# Fitting a nanobody to a corrinoid adenosyltransferase

The site on this Bacteroidota corrinoid adenosyltransferase mixed opposite charges with nonpolar patches, across helices and a neighboring loop. A binder had to cover the nonpolar side chains without leaving buried polar groups unpartnered. No experiments were involved: all structures and binding outcomes here were computational predictions.

Target sequence: MKVYTKTGDDGTTSLIGGKRVKKNNPRLETYGTIDELNSYLGLIASYHISTAIDEFILDIQKKLMLVSSHIANEDKKIVLPDIEINDITIIENKIDELSESLPTLNSFVIPGGSQTAAFCNITRTVCRRAERNLISLNEIANVSALHIQYFNRLSDFLFVLGRYSFVSSNLKEIYWNGK

Starting nanobody: QVQLQESGGGLVQAGGSLRLSCAASGGSFSNYNLAWFRQAPGKAREFAAGIAAVGDATDYEDSVKGRFTISRDNAKNTMYLQMNSLKPEDTAVYYCAARYYVQGRSLPDPYDYYYWGKGTQVTVSS

Structure prediction before any mutation:
Amino acid sequence: MKVYTKTGDDGTTSLIGGKRVKKNNPRLETYGTIDELNSYLGLIASYHISTAIDEFILDIQKKLMLVSSHIANEDKKIVLPDIEINDITIIENKIDELSESLPTLNSFVIPGGSQTAAFCNITRTVCRRAERNLISLNEIANVSALHIQYFNRLSDFLFVLGRYSFVSSNLKEIYWNGK
Amino acid sequence: QVQLQESGGGLVQAGGSLRLSCAASGGSFSNYNLAWFRQAPGKAREFAAGIAAVGDATDYEDSVKGRFTISRDNAKNTMYLQMNSLKPEDTAVYYCAARYYVQGRSLPDPYDYYYWGKGTQVTVSS
Repeated sequence: MKVYTKTGDDGTTSLIGGKRVKKNNPRLETYGTIDELNSYLGLIASYHISTAIDEFILDIQKKLMLVSSHIANEDKKIVLPDIEINDITIIENKIDELSESLPTLNSFVIPGGSQTAAFCNITRTVCRRAERNLISLNEIANVSALHIQYFNRLSDFLFVLGRYSFVSSNLKEIYWNGK
Repeated sequence: QVQLQESGGGLVQAGGSLRLSCAASGGSFSNYNLAWFRQAPGKAREFAAGIAAVGDATDYEDSVKGRFTISRDNAKNTMYLQMNSLKPEDTAVYYCAARYYVQGRSLPDPYDYYYWGKGTQVTVSS
């Protein structure tokens, strides 16, 4: 009976390239969190905030696949396409563009109020977890500074997108002032 | 896109004062967290002071607390750093920095800032 459960029972599993690793390996955790983030981005796109935002999200999803391929490239000997500094600038410019239509904040925004805004905020928290995973992985492996910066900016974009989707639908944001 | 320009740097005697300004163009500061960072020769860029978009909450590096005061005037699209009781160790290039306000981000991390000025030199002679 126990013979049938020994594969994987020692806390190991398979990874890309057939190498067996521990189930809580930081590289595997990072890869899985990026996959979860990418799935939530797809969910946001399914609400079709606008055609332009849908296309922007798809571009982000493609960039996340580039990052995932580098995270899976343990050996670093395979030359892979990668994100570039301009990809960071593109996100920063989009934040500025969307924020021009947003009211000035006087208090903390309570997340939610619509499904789209709620999922933007959920996706933001997953993106922040992916960023922490990359920082932790960087302690034991060489992670590109551009990758970490990309996730930092992406989580900011998701905050702005959540606000944008809510405000552009003529809904009023809910604020919390500590009471 | 927001662009930042510092002014007000210069040479000052120890114990003196300076007021730095950071003017923004290409967009409004009102939804942005703002900060001053400084870089002494041969050293890493370090946080000096920051001010949040929400509640005008401020934060200061320990060595400047009580001597430096950060403020903002959103109507003029300008941030200020009042520097009093200056010491030779305050000699550095001072950079203003900005990022869109997002809940859950702190002020001191230079990694979080999108936009940077070109810097203004502050020299404190003994």

Numbering ran sequentially along each chain, without an antibody scheme. Each variant was built on and compared with the parent, the best design up to that point. Mutations were always in the binder.

## 1. Position 102

The first mutation was V to N at position 102 in CDR3, where valine had packed against target D156 and F159. The variant ranked better and became the parent.

Asparagine hydrogen-bonded to target R124, S155 and D156. Its amide can both donate and accept hydrogen bonds, which probably suited this polar cluster better than valine's hydrocarbon.

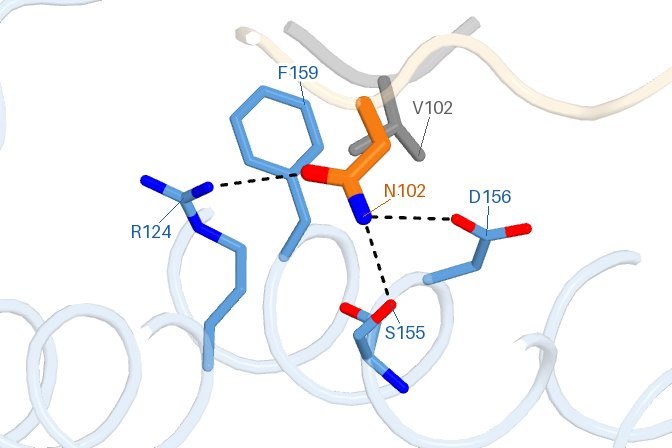
V to N at position 102 near target R124, S155, D156 and F159, with the old side chain gray, the new one orange and target residues blue. Each close-up shows one of several predicted models, with close polar atoms joined by dashes; only those that persist from model to model count as bonds in the text.

## 2. Positions 54 and 100

This variant combined V to P at position 54 in CDR2 with Y to H at position 100 in CDR3. Valine had touched target L105, S107 and F108. Tyrosine had packed on target I95, S99, F159 and V160 and hydrogen-bonded to R163. The pair ranked better, and both were kept.

Proline lay against target S107 and F108, while binder G55 gained a backbone hydrogen bond with target N106. Histidine still touched target I95 and V160 and now hydrogen-bonded to S99. A stiffer CDR2 or the smaller polar ring could have been responsible.

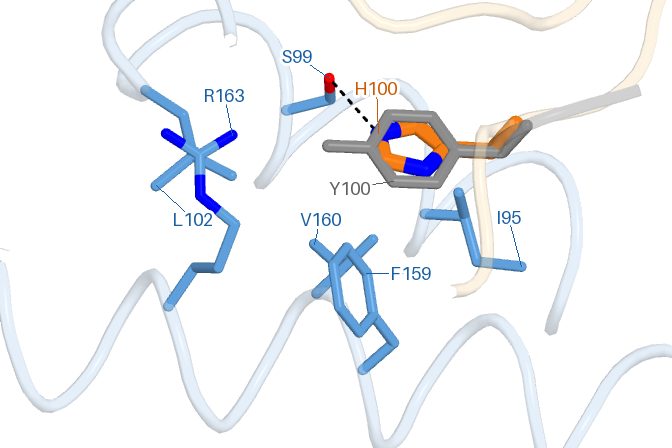
Y to H at position 100 among target I95, S99, F159, V160 and R163.

## 3. Position 113

Y to N at position 113 replaced a CDR3 tyrosine that only grazed target R153. It ranked far worse.

No reliable binding pose emerged. So faint a contact did not explain the loss, though the ring may have supported CDR3's own shape.

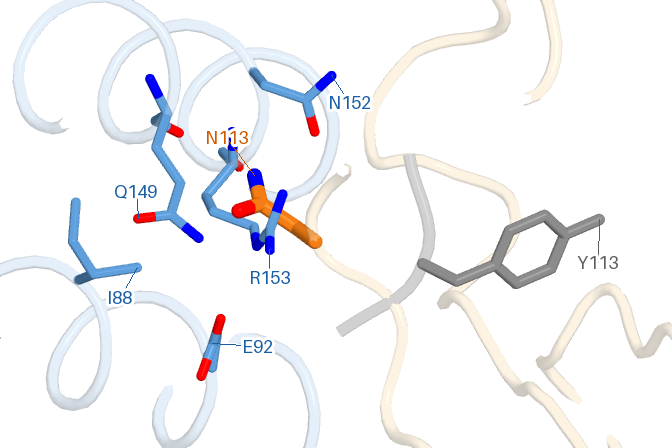
Y to N at position 113, overlaid on the parent's pose near target E92, Q149 and R153.

## 4. Positions 31 and 105

N to S at position 31 in CDR1 came with R to P at position 105 in CDR3. Asparagine had hydrogen-bonded to the backbone of target P103 and L105. Arginine had formed a salt bridge with target E131, hydrogen-bonded to S155 and packed on N152 and the like-charged R128. Together the mutations ranked far worse.

The complex could not be modelled with confidence. Proline lacks arginine's charge and reach, and serine might have fallen short of the target backbone, so either could have hurt.

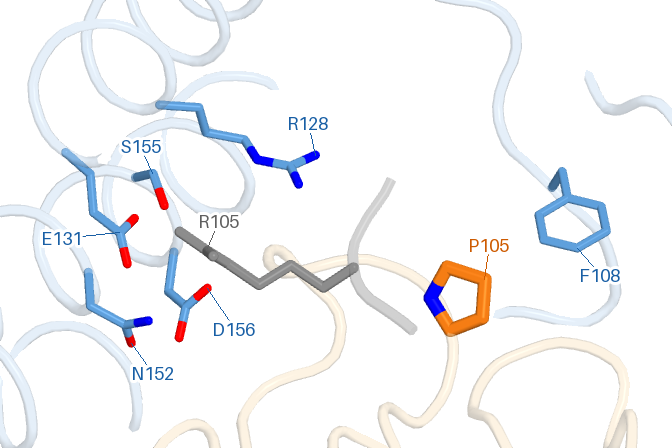
R to P at position 105, overlaid on the parent's pose near target R128, E131 and S155.

## 5. Positions 32, 54 and 101

The mutations were Y to W at position 32 in CDR1, P to R at position 54 and Y to F at position 101 in CDR3. Binder Y32 had hydrogen-bonded to target D96, P54 had touched target S107 and F108, and Y101 had packed on target L105, F108 and F159. This combination ranked far worse.

Tryptophan scarcely reached target D96, and phenylalanine lost target F108. Arginine added contact with target N106, but binder G55's backbone bond to that residue disappeared. A poorer fit along the target loop was plausible, with no single mutation clearly responsible.

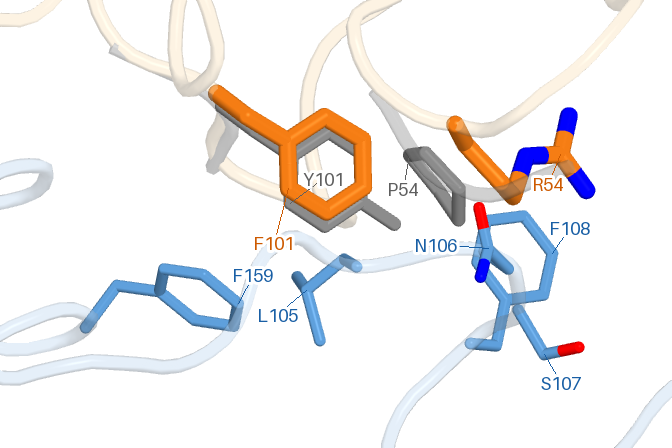
P to R at position 54 and Y to F at position 101 beside target L105, N106, S107, F108 and F159.

## 6. Position 111

Y to M at position 111 altered a CDR3 residue that, in this parent, only brushed target R153. The ranking was essentially unchanged, and the parent stayed.

Methionine made similarly faint contact, suggesting that an aromatic ring was dispensable here.

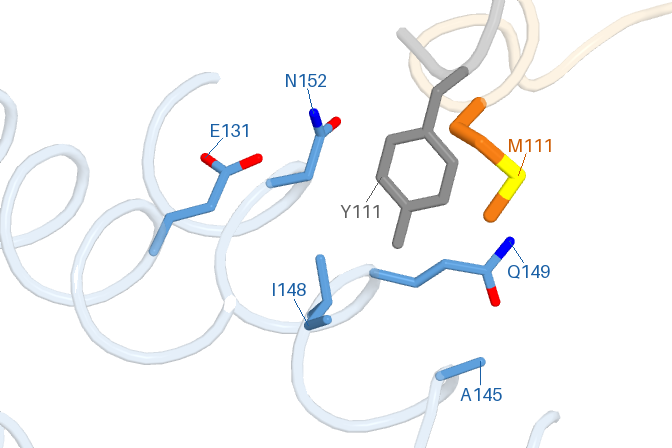
Y to M at position 111 near target I148, Q149 and N152.

## 7. Positions 32 and 104

Y to W at position 32 was paired with G to S at position 104 in CDR3. Tyrosine had hydrogen-bonded to target D96, and glycine's backbone to target R128. The variant ranked worse.

Tryptophan again made little contact. Serine packed on target R128 and hydrogen-bonded to R124, while binder N102 lost its own bond to that arginine. Serine may have merely displaced an existing partner, although tryptophan's bulk could also have mattered.

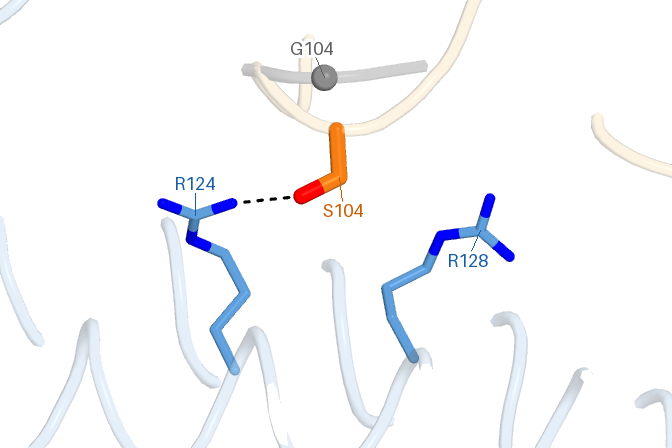
G to S at position 104 beside target R124 and R128.

## 8. Positions 32, 54 and 105

This variant carried Y to R at position 32, P to W at position 54 and R to Y at position 105. The old residues had contacted, respectively, target D96, target S107 and F108, and target R128, E131, N152 and S155. It ranked far worse.

Its placement on the target was uncertain. Losing the salt bridge to target E131 was one possible cause, as in variant 4, but the other mutations could not be excluded.

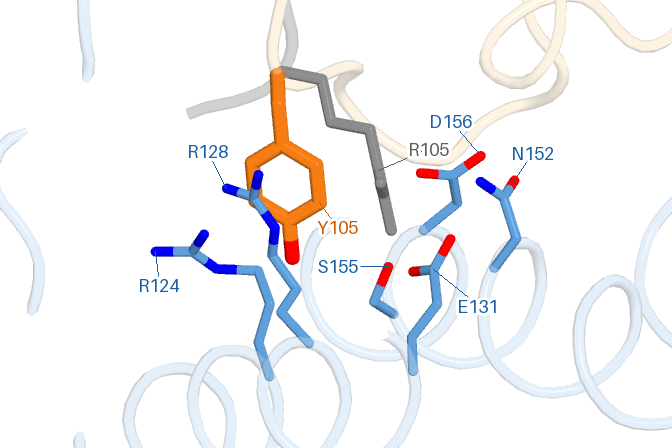
R to Y at position 105, overlaid on the parent's pose near target R128, E131, S155 and D156.

## 9. Position 114

Y to I at position 114 removed a CDR3 ring that packed on target E92 and R153 and hydrogen-bonded to D156. Isoleucine ranked worse.

Of those contacts, only target R153 remained. The shorter side chain, lacking a hydroxyl, apparently could not span the same surface.

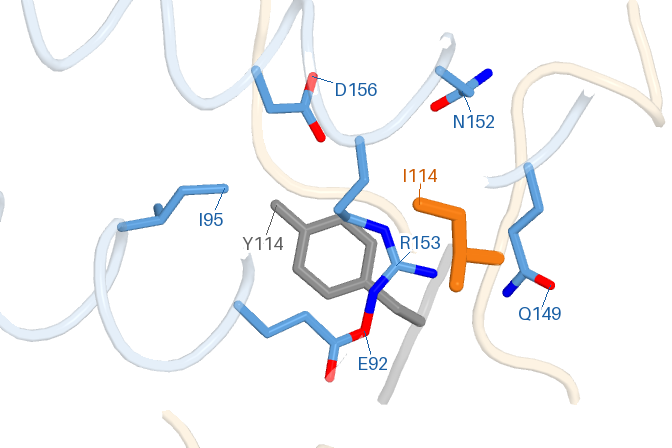
Y to I at position 114 near target E92, R153 and D156.

## 10. Position 114

Y to K at position 114 replaced the same tyrosine, with its contacts to target E92, R153 and D156. Lysine ranked far worse.

No dependable pose was found, despite the nearby acids. With variant 9, this suggested a need for the flat ring and its hydroxyl. Repulsion from target R153 might have added to the cost.

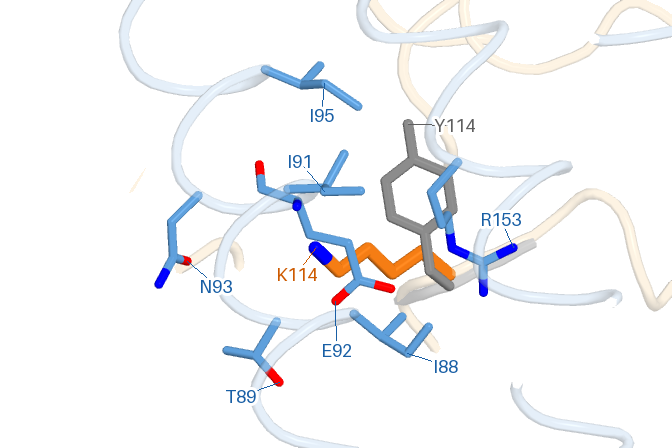
Y to K at position 114, overlaid on the parent's pose near target E92, I95 and R153.

## 11. Position 103

Q to P at position 103 changed a CDR3 residue that packed on target F108 and F159. Its side chain had hydrogen-bonded to the target V109 backbone, and its backbone to target R124. The variant ranked better and took over as parent.

Proline rested against target R124 and F159, and binder H100 gained contact with target F159. Closer packing and a more rigid loop may have outweighed the lost hydrogen bonds.

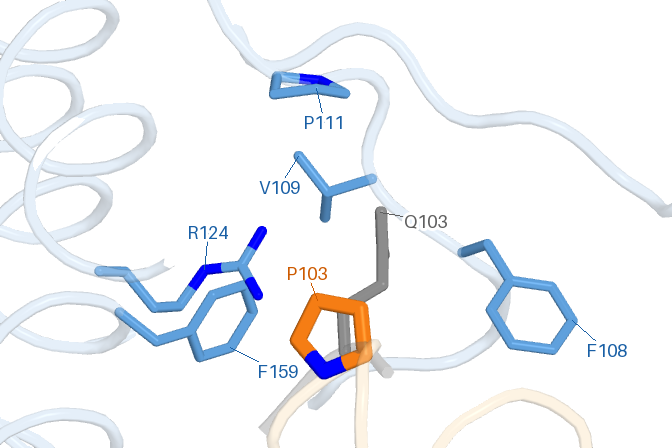
Q to P at position 103 near target F108, V109, R124 and F159.

## 12. Positions 99, 111 and 112

CDR3 received R to G at position 99, Y to L at position 111 and D to N at position 112. Arginine had formed a salt bridge with target D156, and tyrosine had touched target I148. Aspartate had hydrogen-bonded to target N152 while sitting near the like-charged E131. The set ranked better and was carried forward whole.

Glycine made no stable contact. Leucine packed on target Q149 and N152, with its backbone hydrogen-bonded to R153. Asparagine kept the bond to target N152 without the negative charge. Relief of repulsion was a plausible benefit, but no mutation was tested alone.

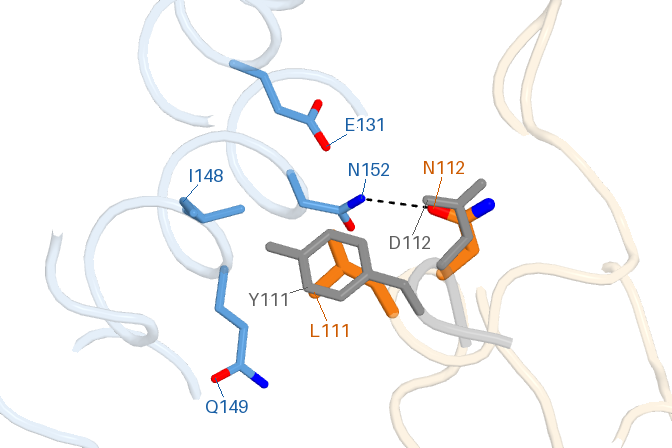
Y to L at position 111 and D to N at position 112 near target E131, I148, Q149 and N152.

## 13. Positions 102 and 105

N to I at position 102 accompanied R to K at position 105. Asparagine had hydrogen-bonded to target R124, S155 and D156. Arginine had paired with target E131 and D156 and hydrogen-bonded to S155 and the N152 backbone. The result ranked far worse.

Isoleucine only packed on target D156 and F159, as the original valine had. Lysine kept target N152 and D156 but lost E131 and S155. Both mutations thinned the same polar network, which probably explained the drop.

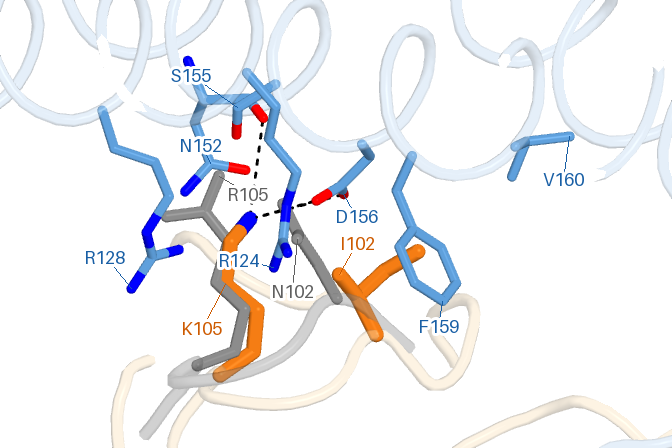
N to I at position 102 and R to K at position 105 near target R124, N152, S155 and D156.

## 14. Positions 32 and 103

Y to N at position 32 was joined by P to F at position 103. Tyrosine had hydrogen-bonded to target D96, and proline had packed on target R124 and F159. The variant ranked about level with the parent and was not adopted.

Asparagine had no lasting contact. Phenylalanine extended the packing to target V109 and P111, while binder N102 lost its bond to target R124. Gains and losses may have cancelled, or both mutations may have been neutral.

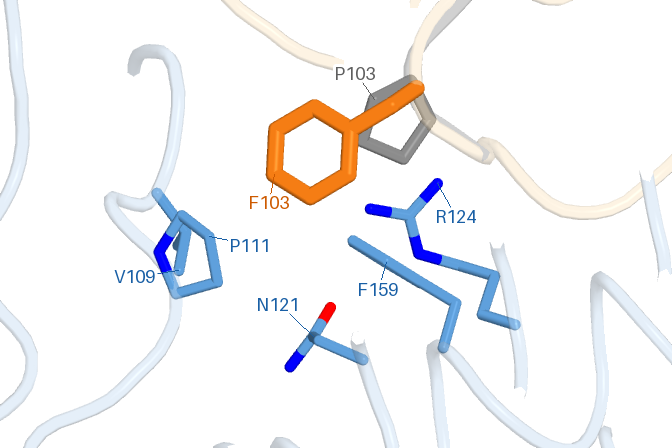
P to F at position 103 near target V109, P111, R124 and F159.

## 15. Positions 100 and 111

The mutations were H to R at position 100 and L to Y at position 111. Histidine had packed on target I95, F159 and V160 and hydrogen-bonded to S99, while leucine had touched target Q149 and N152. This variant ranked far worse.

Arginine gained a salt bridge with target D96 but left F159 and V160. Tyrosine added contact with target I148, and several CDR1 hydrogen bonds vanished. Since earlier parents had tolerated tyrosine here, a charge beside the nonpolar patch was the likelier cause, though unproven.

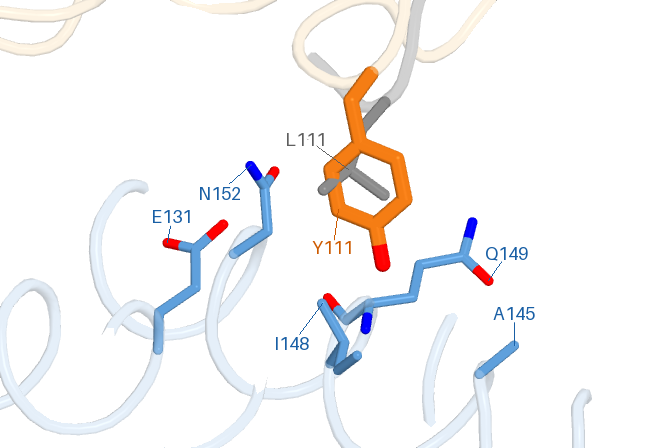
L to Y at position 111 near target I148, Q149 and N152.

## The resulting design

Variant 12 was the best overall and ranked far better than the start, with a confidently predicted interface. It carried P54, G99, H100, N102, P103, L111 and N112.

Final sequence: QVQLQESGGGLVQAGGSLRLSCAASGGSFSNYNLAWFRQAPGKAREFAAGIAAPGDATDYEDSVKGRFTISRDNAKNTMYLQMNSLKPEDTAVYYCAAGHYNPGRSLPDPLNYYYWGKGTQVTVSS

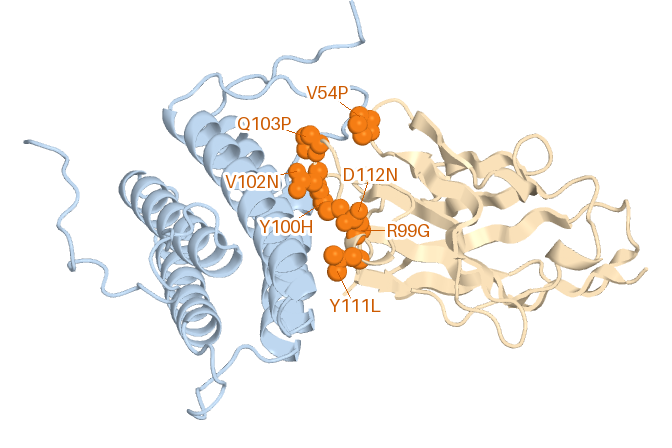
The final complex, with the target pale blue, the binder pale orange and side chains that differ from the start as orange spheres.

## What this target wants

The predictions favored a polar CDR3 core: asparagine at binder position 102 for target R124, S155 and D156, and arginine at 105 for target E131 and D156. Around it they favored uncharged rings, with binder H100, Y101 and P103 covering target F159, and tyrosines at 113 and 114. Binder S30, N31, P54 and G55 held the target loop from P103 to F108. Position 111 accepted several largely nonpolar side chains, and neutral asparagine at 112 appeared to suit the neighborhood of target E131.

The clearest things to avoid were a branched hydrocarbon at binder position 102 and replacement of Y113 or Y114. Replacing binder R105, or placing tryptophan at 32, a large side chain at 54 or arginine at 100, also looked unfavorable, though these were tested only in combinations.